User: The target is a DUF4166 domain-containing protein from Gammaproteobacteria.

Target sequence: MSNLLQQCLGNDYALLCPIVKAAHTGESQLKGTVWVRQGNIFARALCKIMAMPPQTNSVELTVHGKHDNNNMHWDRKFGNFKMNSHFAKSGNQLVEKLGPLNMHLALSVNNGTLEYRLQKTYFWGIPVPHFLAPKVEANEGEHAGLYRFSVYVFLPVIGLVVSYGGDMQLCS

Starting minibinder: DEEEVEAATAFLKAVTRYLKANGGKLTKEEFKGIYKAVEALIDFIEEEDDDALKKFYERNKDTLEELKEFAEENQ

The two are predicted to dock like this:
Amino acid sequence: MSNLLQQCLGNDYALLCPIVKAAHTGESQLKGTVWVRQGNIFARALCKIMAMPPQTNSVELTVHGKHDNNNMHWDRKFGNFKMNSHFAKSGNQLVEKLGPLNMHLALSVNNGTLEYRLQKTYFWGIPVPHFLAPKVEANEGEHAGLYRFSVYVFLPVIGLVVSYGGDMQLCS
Amino acid sequence: DEEEVEAATAFLKAVTRYLKANGGKLTKEEFKGIYKAVEALIDFIEEEDDDALKKFYERNKDTLEELKEFAEENQ
Repeated sequence: MSNLLQQCLGNDYALLCPIVKAAHTGESQLKGTVWVRQGNIFARALCKIMAMPPQTNSVELTVHGKHDNNNMHWDRKFGNFKMNSHFAKSGNQLVEKLGPLNMHLALSVNNGTLEYRLQKTYFWGIPVPHFLAPKVEANEGEHAGLYRFSVYVFLPVIGLVVSYGGDMQLCS
Repeated sequence: DEEEVEAATAFLKAVTRYLKANGGKLTKEEFKGIYKAVEALIDFIEEEDDDALKKFYERNKDTLEELKEFAEENQ
């Protein structure tokens, strides 16, 4: 029995800190207080159009995760704001579907921390050229017994679009 | 401010050229999505009463209308 992280990481899966493994196993729930930052006024326009969470210094995030051999679903609520993703695998990469975007993510492990790096972006099935594609820097790890994560999204020329992160309790 | 407006203008122009060059690969639903995205942007600009957004709209309103027409004609 394996999950998508194990399939993408192979032998490196064993190097992940236990809380990140647990968060990606079976049915899981994460709950904690997180921050959300948006960029300039144009980034905020994009966030509104793309249904990204609104800026706040502090909001409760809950994540209900479901994982099986072929699929990963993360249903996120930032307060009352929903942001849901479906993940699958393509080769050794994780593919995230979020609205019209399909994002191919390379996974790696650094000192127990899971790191995501965006490789390719498709917009409704059309490959987005590198000079228009977003850059995503995301990680998941452990801090003082809590699940710690962050996500940063940038666009060429525009700069920061949105970032969010914080510490969360894994609720079995 | 002027640097942010220039950046947003450059990005819009690049996206517009890319979509027009690849229009033959888009579905009717994707053209509807583009149309709605442009409408949402215009609505956001009208609601926010922001000087940079107003300058952006003044400089780019023809491009935005062209993109709407392109999306509408191909639905």

Advisor: All structures and binding effects here are model predictions, not experimental findings.

User: What does A52I do in the binder's third helix?

Advisor: It is predicted to destabilize the complex considerably. Isoleucine rests against target F42, as alanine does, but binder E4 loses target N40 and binder V5 loses F42. The bulkier side chain may crowd a site shared by two binder helices. The starting design remains the reference.

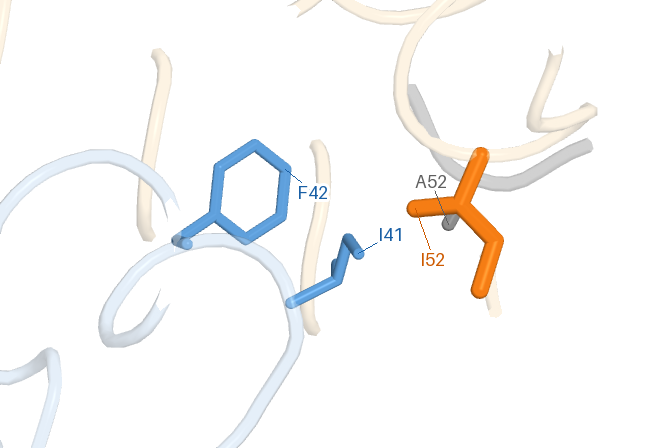
A52I beside target I41 and F42, with the old side chain gray, the new one orange and target residues blue. Each close-up shows one of several predicted models, with close polar atoms joined by dashes; the description keeps to bonds found in a majority of the models.

User: What about K25R, in the first helix?

Advisor: Predicted binding is essentially unchanged. Lysine lies against target I126, whereas arginine only grazes G125, I126 and P127. Both are long and positively charged, and close packing here seems dispensable. The mutation is not kept.

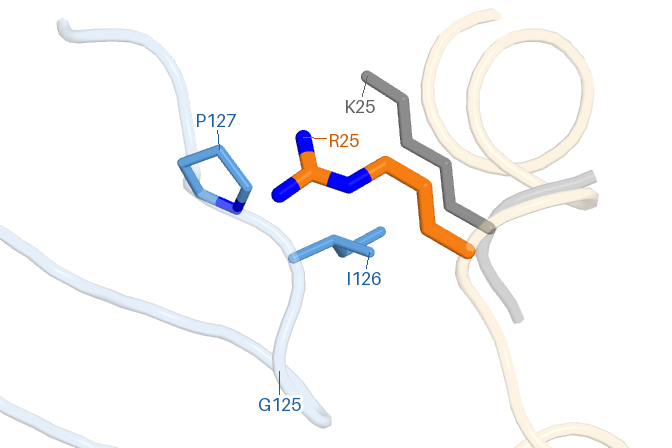
K25R with target G125, I126 and P127.

User: How do E4Q, N22Y and F44M fare together?

Advisor: The modelled interface deteriorates sharply. Q4 keeps target N40 and F42, and Y22 turns a faint contact with I126 into packing on I126 and P127. However, M44 holds target R44, A45 and K48 without the I41 contact that phenylalanine makes. Binder F11 also loses I158, and K25 loses I126. Flexible methionine may replace the ring poorly, but this design cannot isolate that.

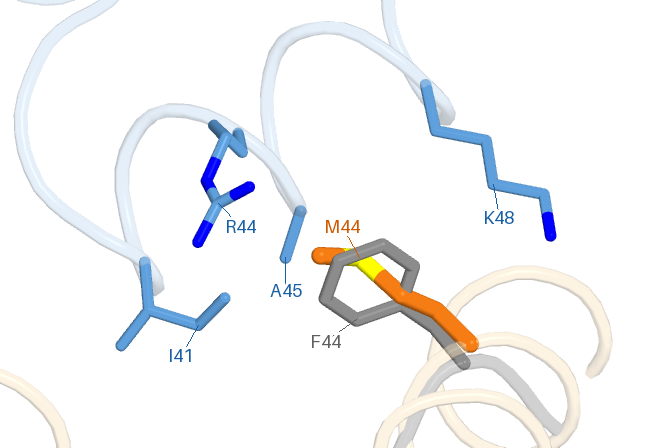
F44M with target I41, R44, A45 and K48.

User: And F44M with D50E and A52Q?

Advisor: This design is far inferior by the score, and has no reliable pose from which to read new contacts. In the reference, binder F44 spans target I41, R44, A45 and K48, loop residue D50 brushes I41, and A52 meets F42. Removing a ring and putting a larger polar group beside F42 could both be costly.

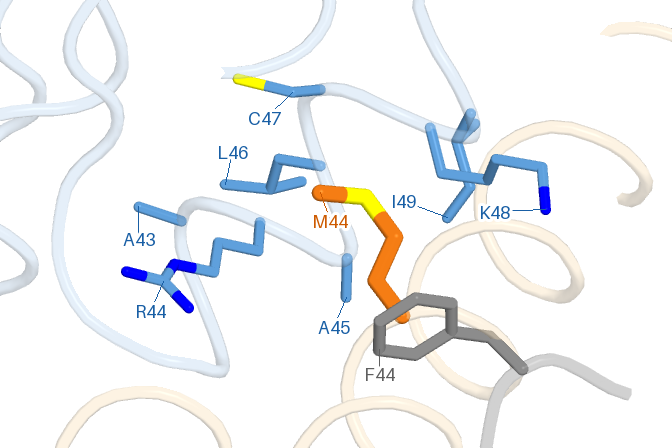
F44M, overlaid on the reference pose, with target R44, A45, K48 and their neighbours.

User: What happens with I34Y in the second helix?

Advisor: It is predicted to impair binding severely. Tyrosine, like isoleucine, only skims target W124, so the ring adds no substantial packing, while binder K25 slips off I126. These small contact changes hardly account for the outcome.

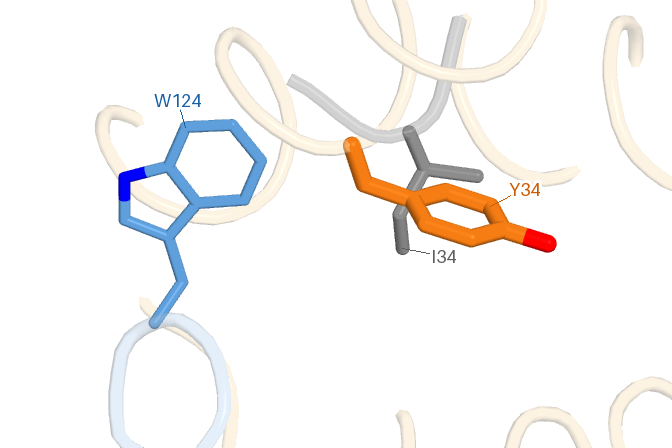
I34Y beside target W124.

User: How does E47K, further along that helix, compare?

Advisor: It is predicted to bind much worse. Glutamate lightly touches target K48, while lysine finds no stable partner. Binder V15 gains packing on L132, and K25 loses I126. The charge reversal plausibly turns attraction to K48 into repulsion.

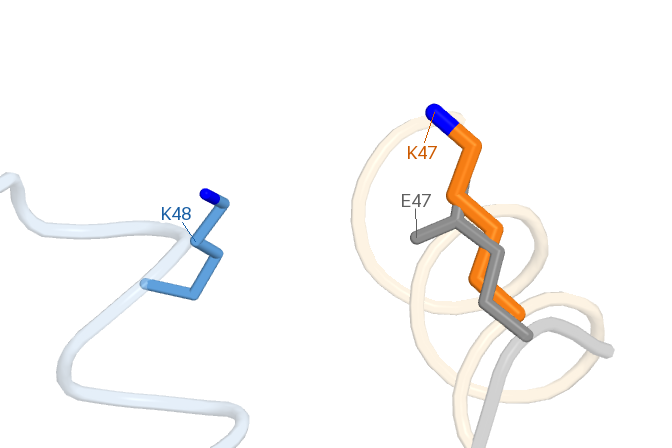
E47K beside target K48.

User: What comes of E30D, A37D and D50S?

Advisor: Together they are predicted to destabilize the complex greatly. D30 still meets target W124, S50 brushes I41 as aspartate does, and binder K25 loses I126. D37 presses on target I49, which alanine scarcely reaches. A charge against that hydrophobic side chain is a plausible cost, though not separable from the other mutations.

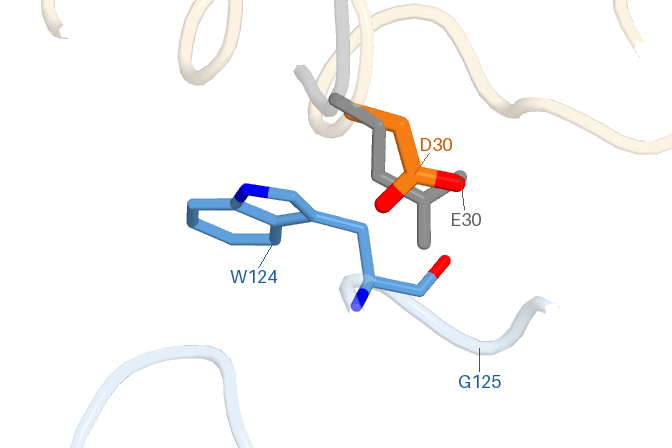
E30D with target W124 and G125.

User: What does I34A do?

Advisor: The modelled interface deteriorates markedly, even though alanine sits more closely against target W124 than isoleucine does. The contacts do not explain this. Since both larger and smaller replacements fare poorly, isoleucine's shape may help support the binder's own fold.

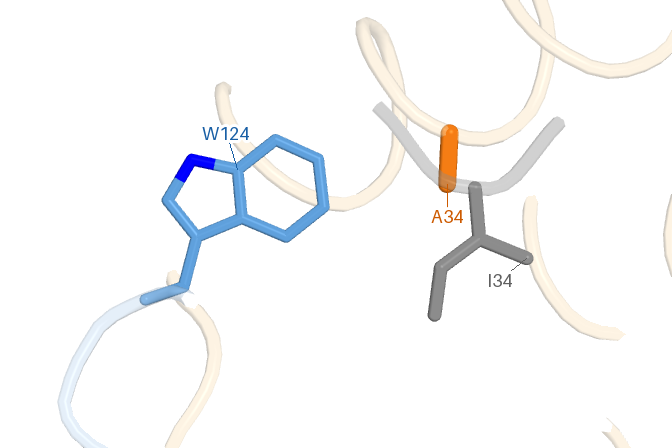
I34A beside target W124.

User: And L53I, in the third helix?

Advisor: It is predicted to impair binding heavily. Both residues pack against target I41 and F42, and binder E48 even gains I41, so no lost contact accounts for it. Isoleucine branches nearer the backbone, which may suit this helix or its packing less well.

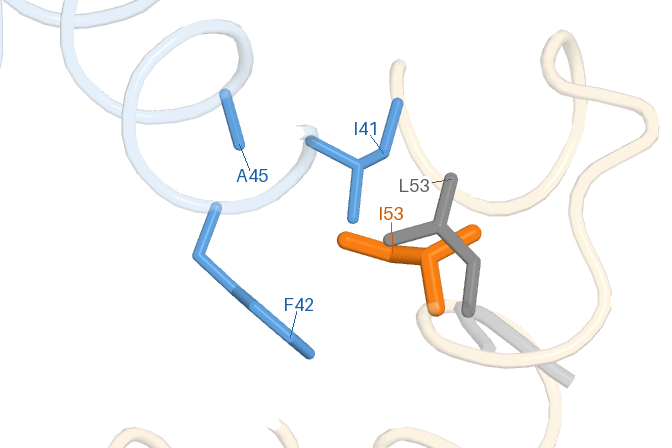
L53I with target I41, F42 and A45.

User: How about L26N, L41D and L53V?

Advisor: The design is much inferior by the score, and its placement on the target is uncertain. In the reference, these leucines cover hydrophobic target residues: loop residue L26 meets I126, L41 meets I49, and L53 meets I41 and F42. Making two polar and shortening the third probably weakens several patches at once.

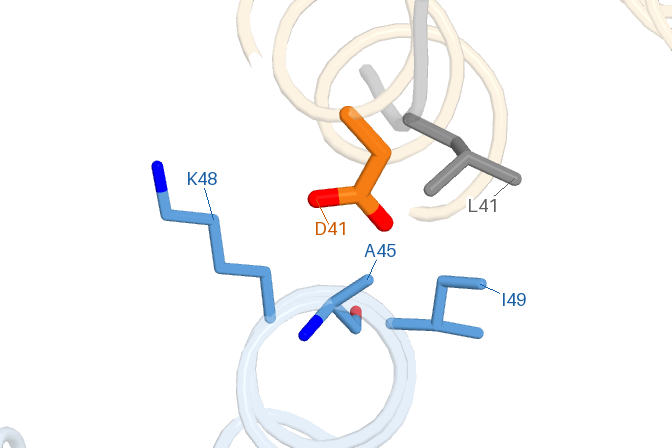
L41D with target A45, K48 and I49.

User: What is the effect of V15S in the first helix?

Advisor: It is predicted to stabilize the complex, and this design becomes the reference. Serine touches target L132 only lightly, as valine does. The gains appear at binder Y18, which adds a hydrogen bond to the backbone of I126 and packing on V128. A smaller neighbour may let the tyrosine settle into that target loop.

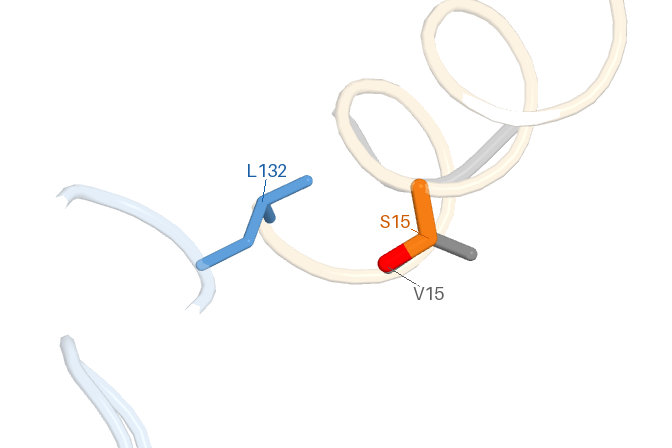
V15S beside target L132.

User: With S15 in place, what do K25E, F44A and D50A do?

Advisor: The design is predicted to bind far worse, with no dependable pose. The mutations reverse a charge beside target I126, remove an acid near I41, and strip away the ring covering I41, R44, A45 and K48. That ring is a likely loss, but its share is unknown.

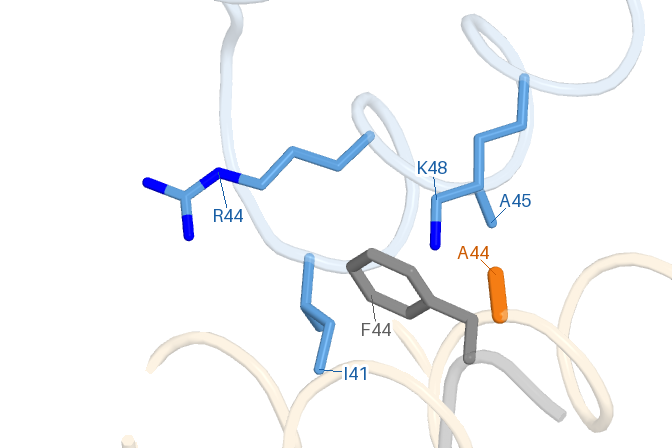
F44A with target I41, R44, A45 and K48.

User: And Y18S, D50V and A52W?

Advisor: The modelled interface deteriorates badly, and the binder adopts a different pose. Y18 in the reference bonds to the backbone of target I126 and P127 and packs against I126, V128, P129 and L132; serine merely grazes I49 and F123. V50 loses the faint I41 contact, and W52 meets F131 instead of F42. Losing an anchor and adding bulk could each promote the shift.

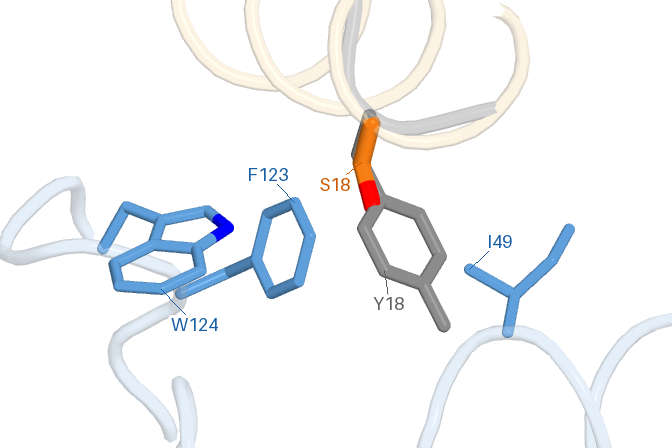
Y18S with target I49, F123 and W124, the reference binder overlaid on the new pose.

User: What does E4Q do alone?

Advisor: It is about level with the reference by the score and is not carried forward. Glutamine preserves the packing on target N40 and F42, so the charge appears unnecessary. This suggests that N22Y, F44M or their combination causes the earlier drop.

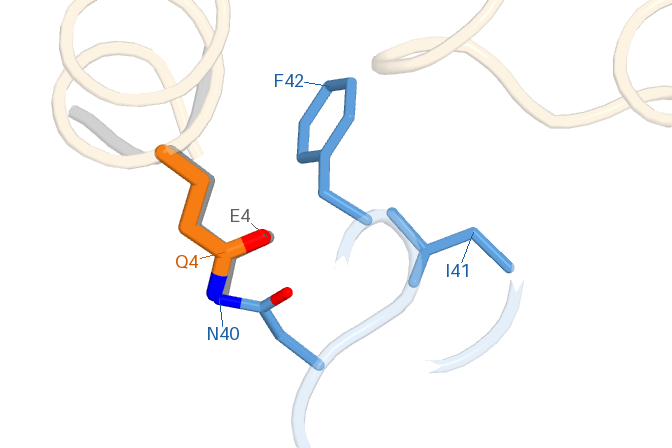
E4Q with target N40, I41 and F42.

User: How do E6A, A14S and E30H perform?

Advisor: They are predicted to improve binding, and all three enter the reference. Position 6 has no lasting target contact either way, S14 skims F131 and L132 like alanine, and H30 replaces glutamate against W124. Binder F11 gains target L46, although Y18 loses its bond to P127 and L19 loses F123. Histidine's ring may suit tryptophan, but no single mutation can take the credit.

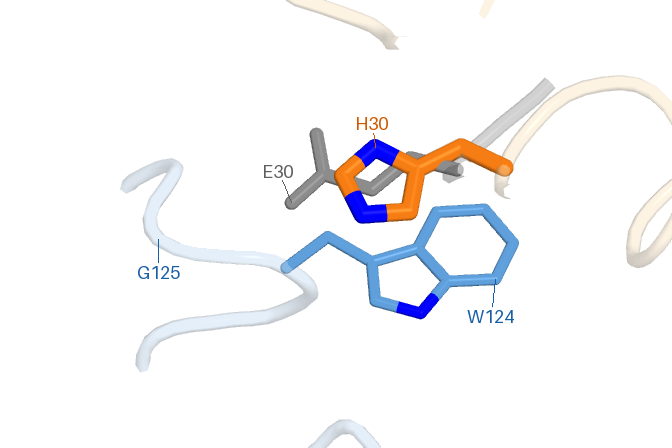
E30H with target W124 and G125.

User: What about F11L, I34R and F56T?

Advisor: They are predicted to destabilize the complex severely, leaving no trustworthy pose, so the reference stands. There, binder F11 nestles among target L46, L132, L155 and I158, I34 now packs on W124, and F56 meets F42. Removing two rings and introducing a charge probably undermines this hydrophobic packing.

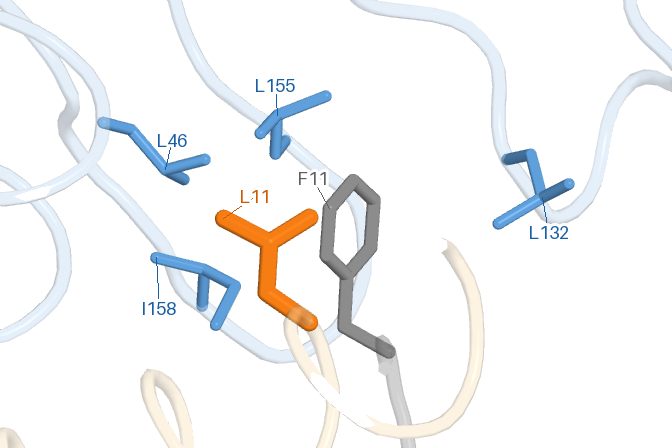
F11L, overlaid on the reference pose, with target L46, L132, L155 and I158.

User: Which design is best overall, and what does this target want?

Advisor: The best carries E6A, A14S, V15S and E30H. It is predicted to bind far better than the start, with a confidently modelled interface.

Final minibinder: DEEEVAAATAFLKSSTRYLKANGGKLTKEHFKGIYKAVEALIDFIEEEDDDALKKFYERNKDTLEELKEFAEENQ

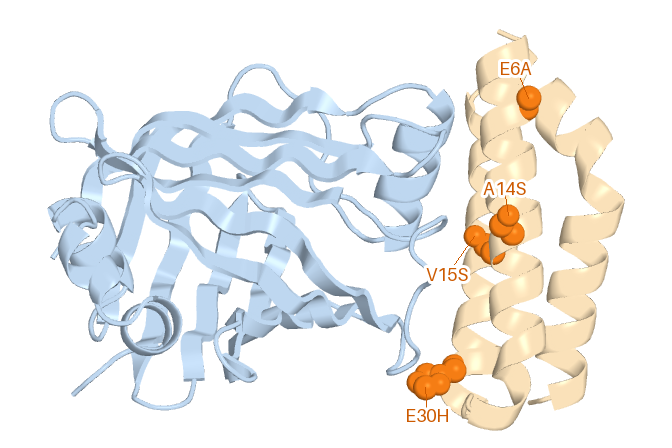
The final complex, with the target pale blue, the binder pale orange and side chains that differ from the start as orange spheres.

The predictions favor broad hydrophobic coverage. Binder F11 fills the patch around target L46, L132, L155 and I158, while Y18 combines ring packing with a hydrogen bond to the I126 backbone. Binder F44 and L41 cover the target helix from I41 to I49, and V5, A8, A52, L53 and F56 surround target F42. The aromatic anchors are only replaced in combined mutations, so their individual importance is inferred.

Single mutations favor serine at binder position 15, isoleucine at 34, glutamate at 47, alanine at 52 and leucine at 53. H30 against target W124 is favored together with A6 and S14, while position 4 tolerates glutamine and position 25 arginine. The predictions argue against bulk at 52, positive charge facing target K48 and, less directly, losing the aromatic anchors or placing charges against the target's hydrophobic residues.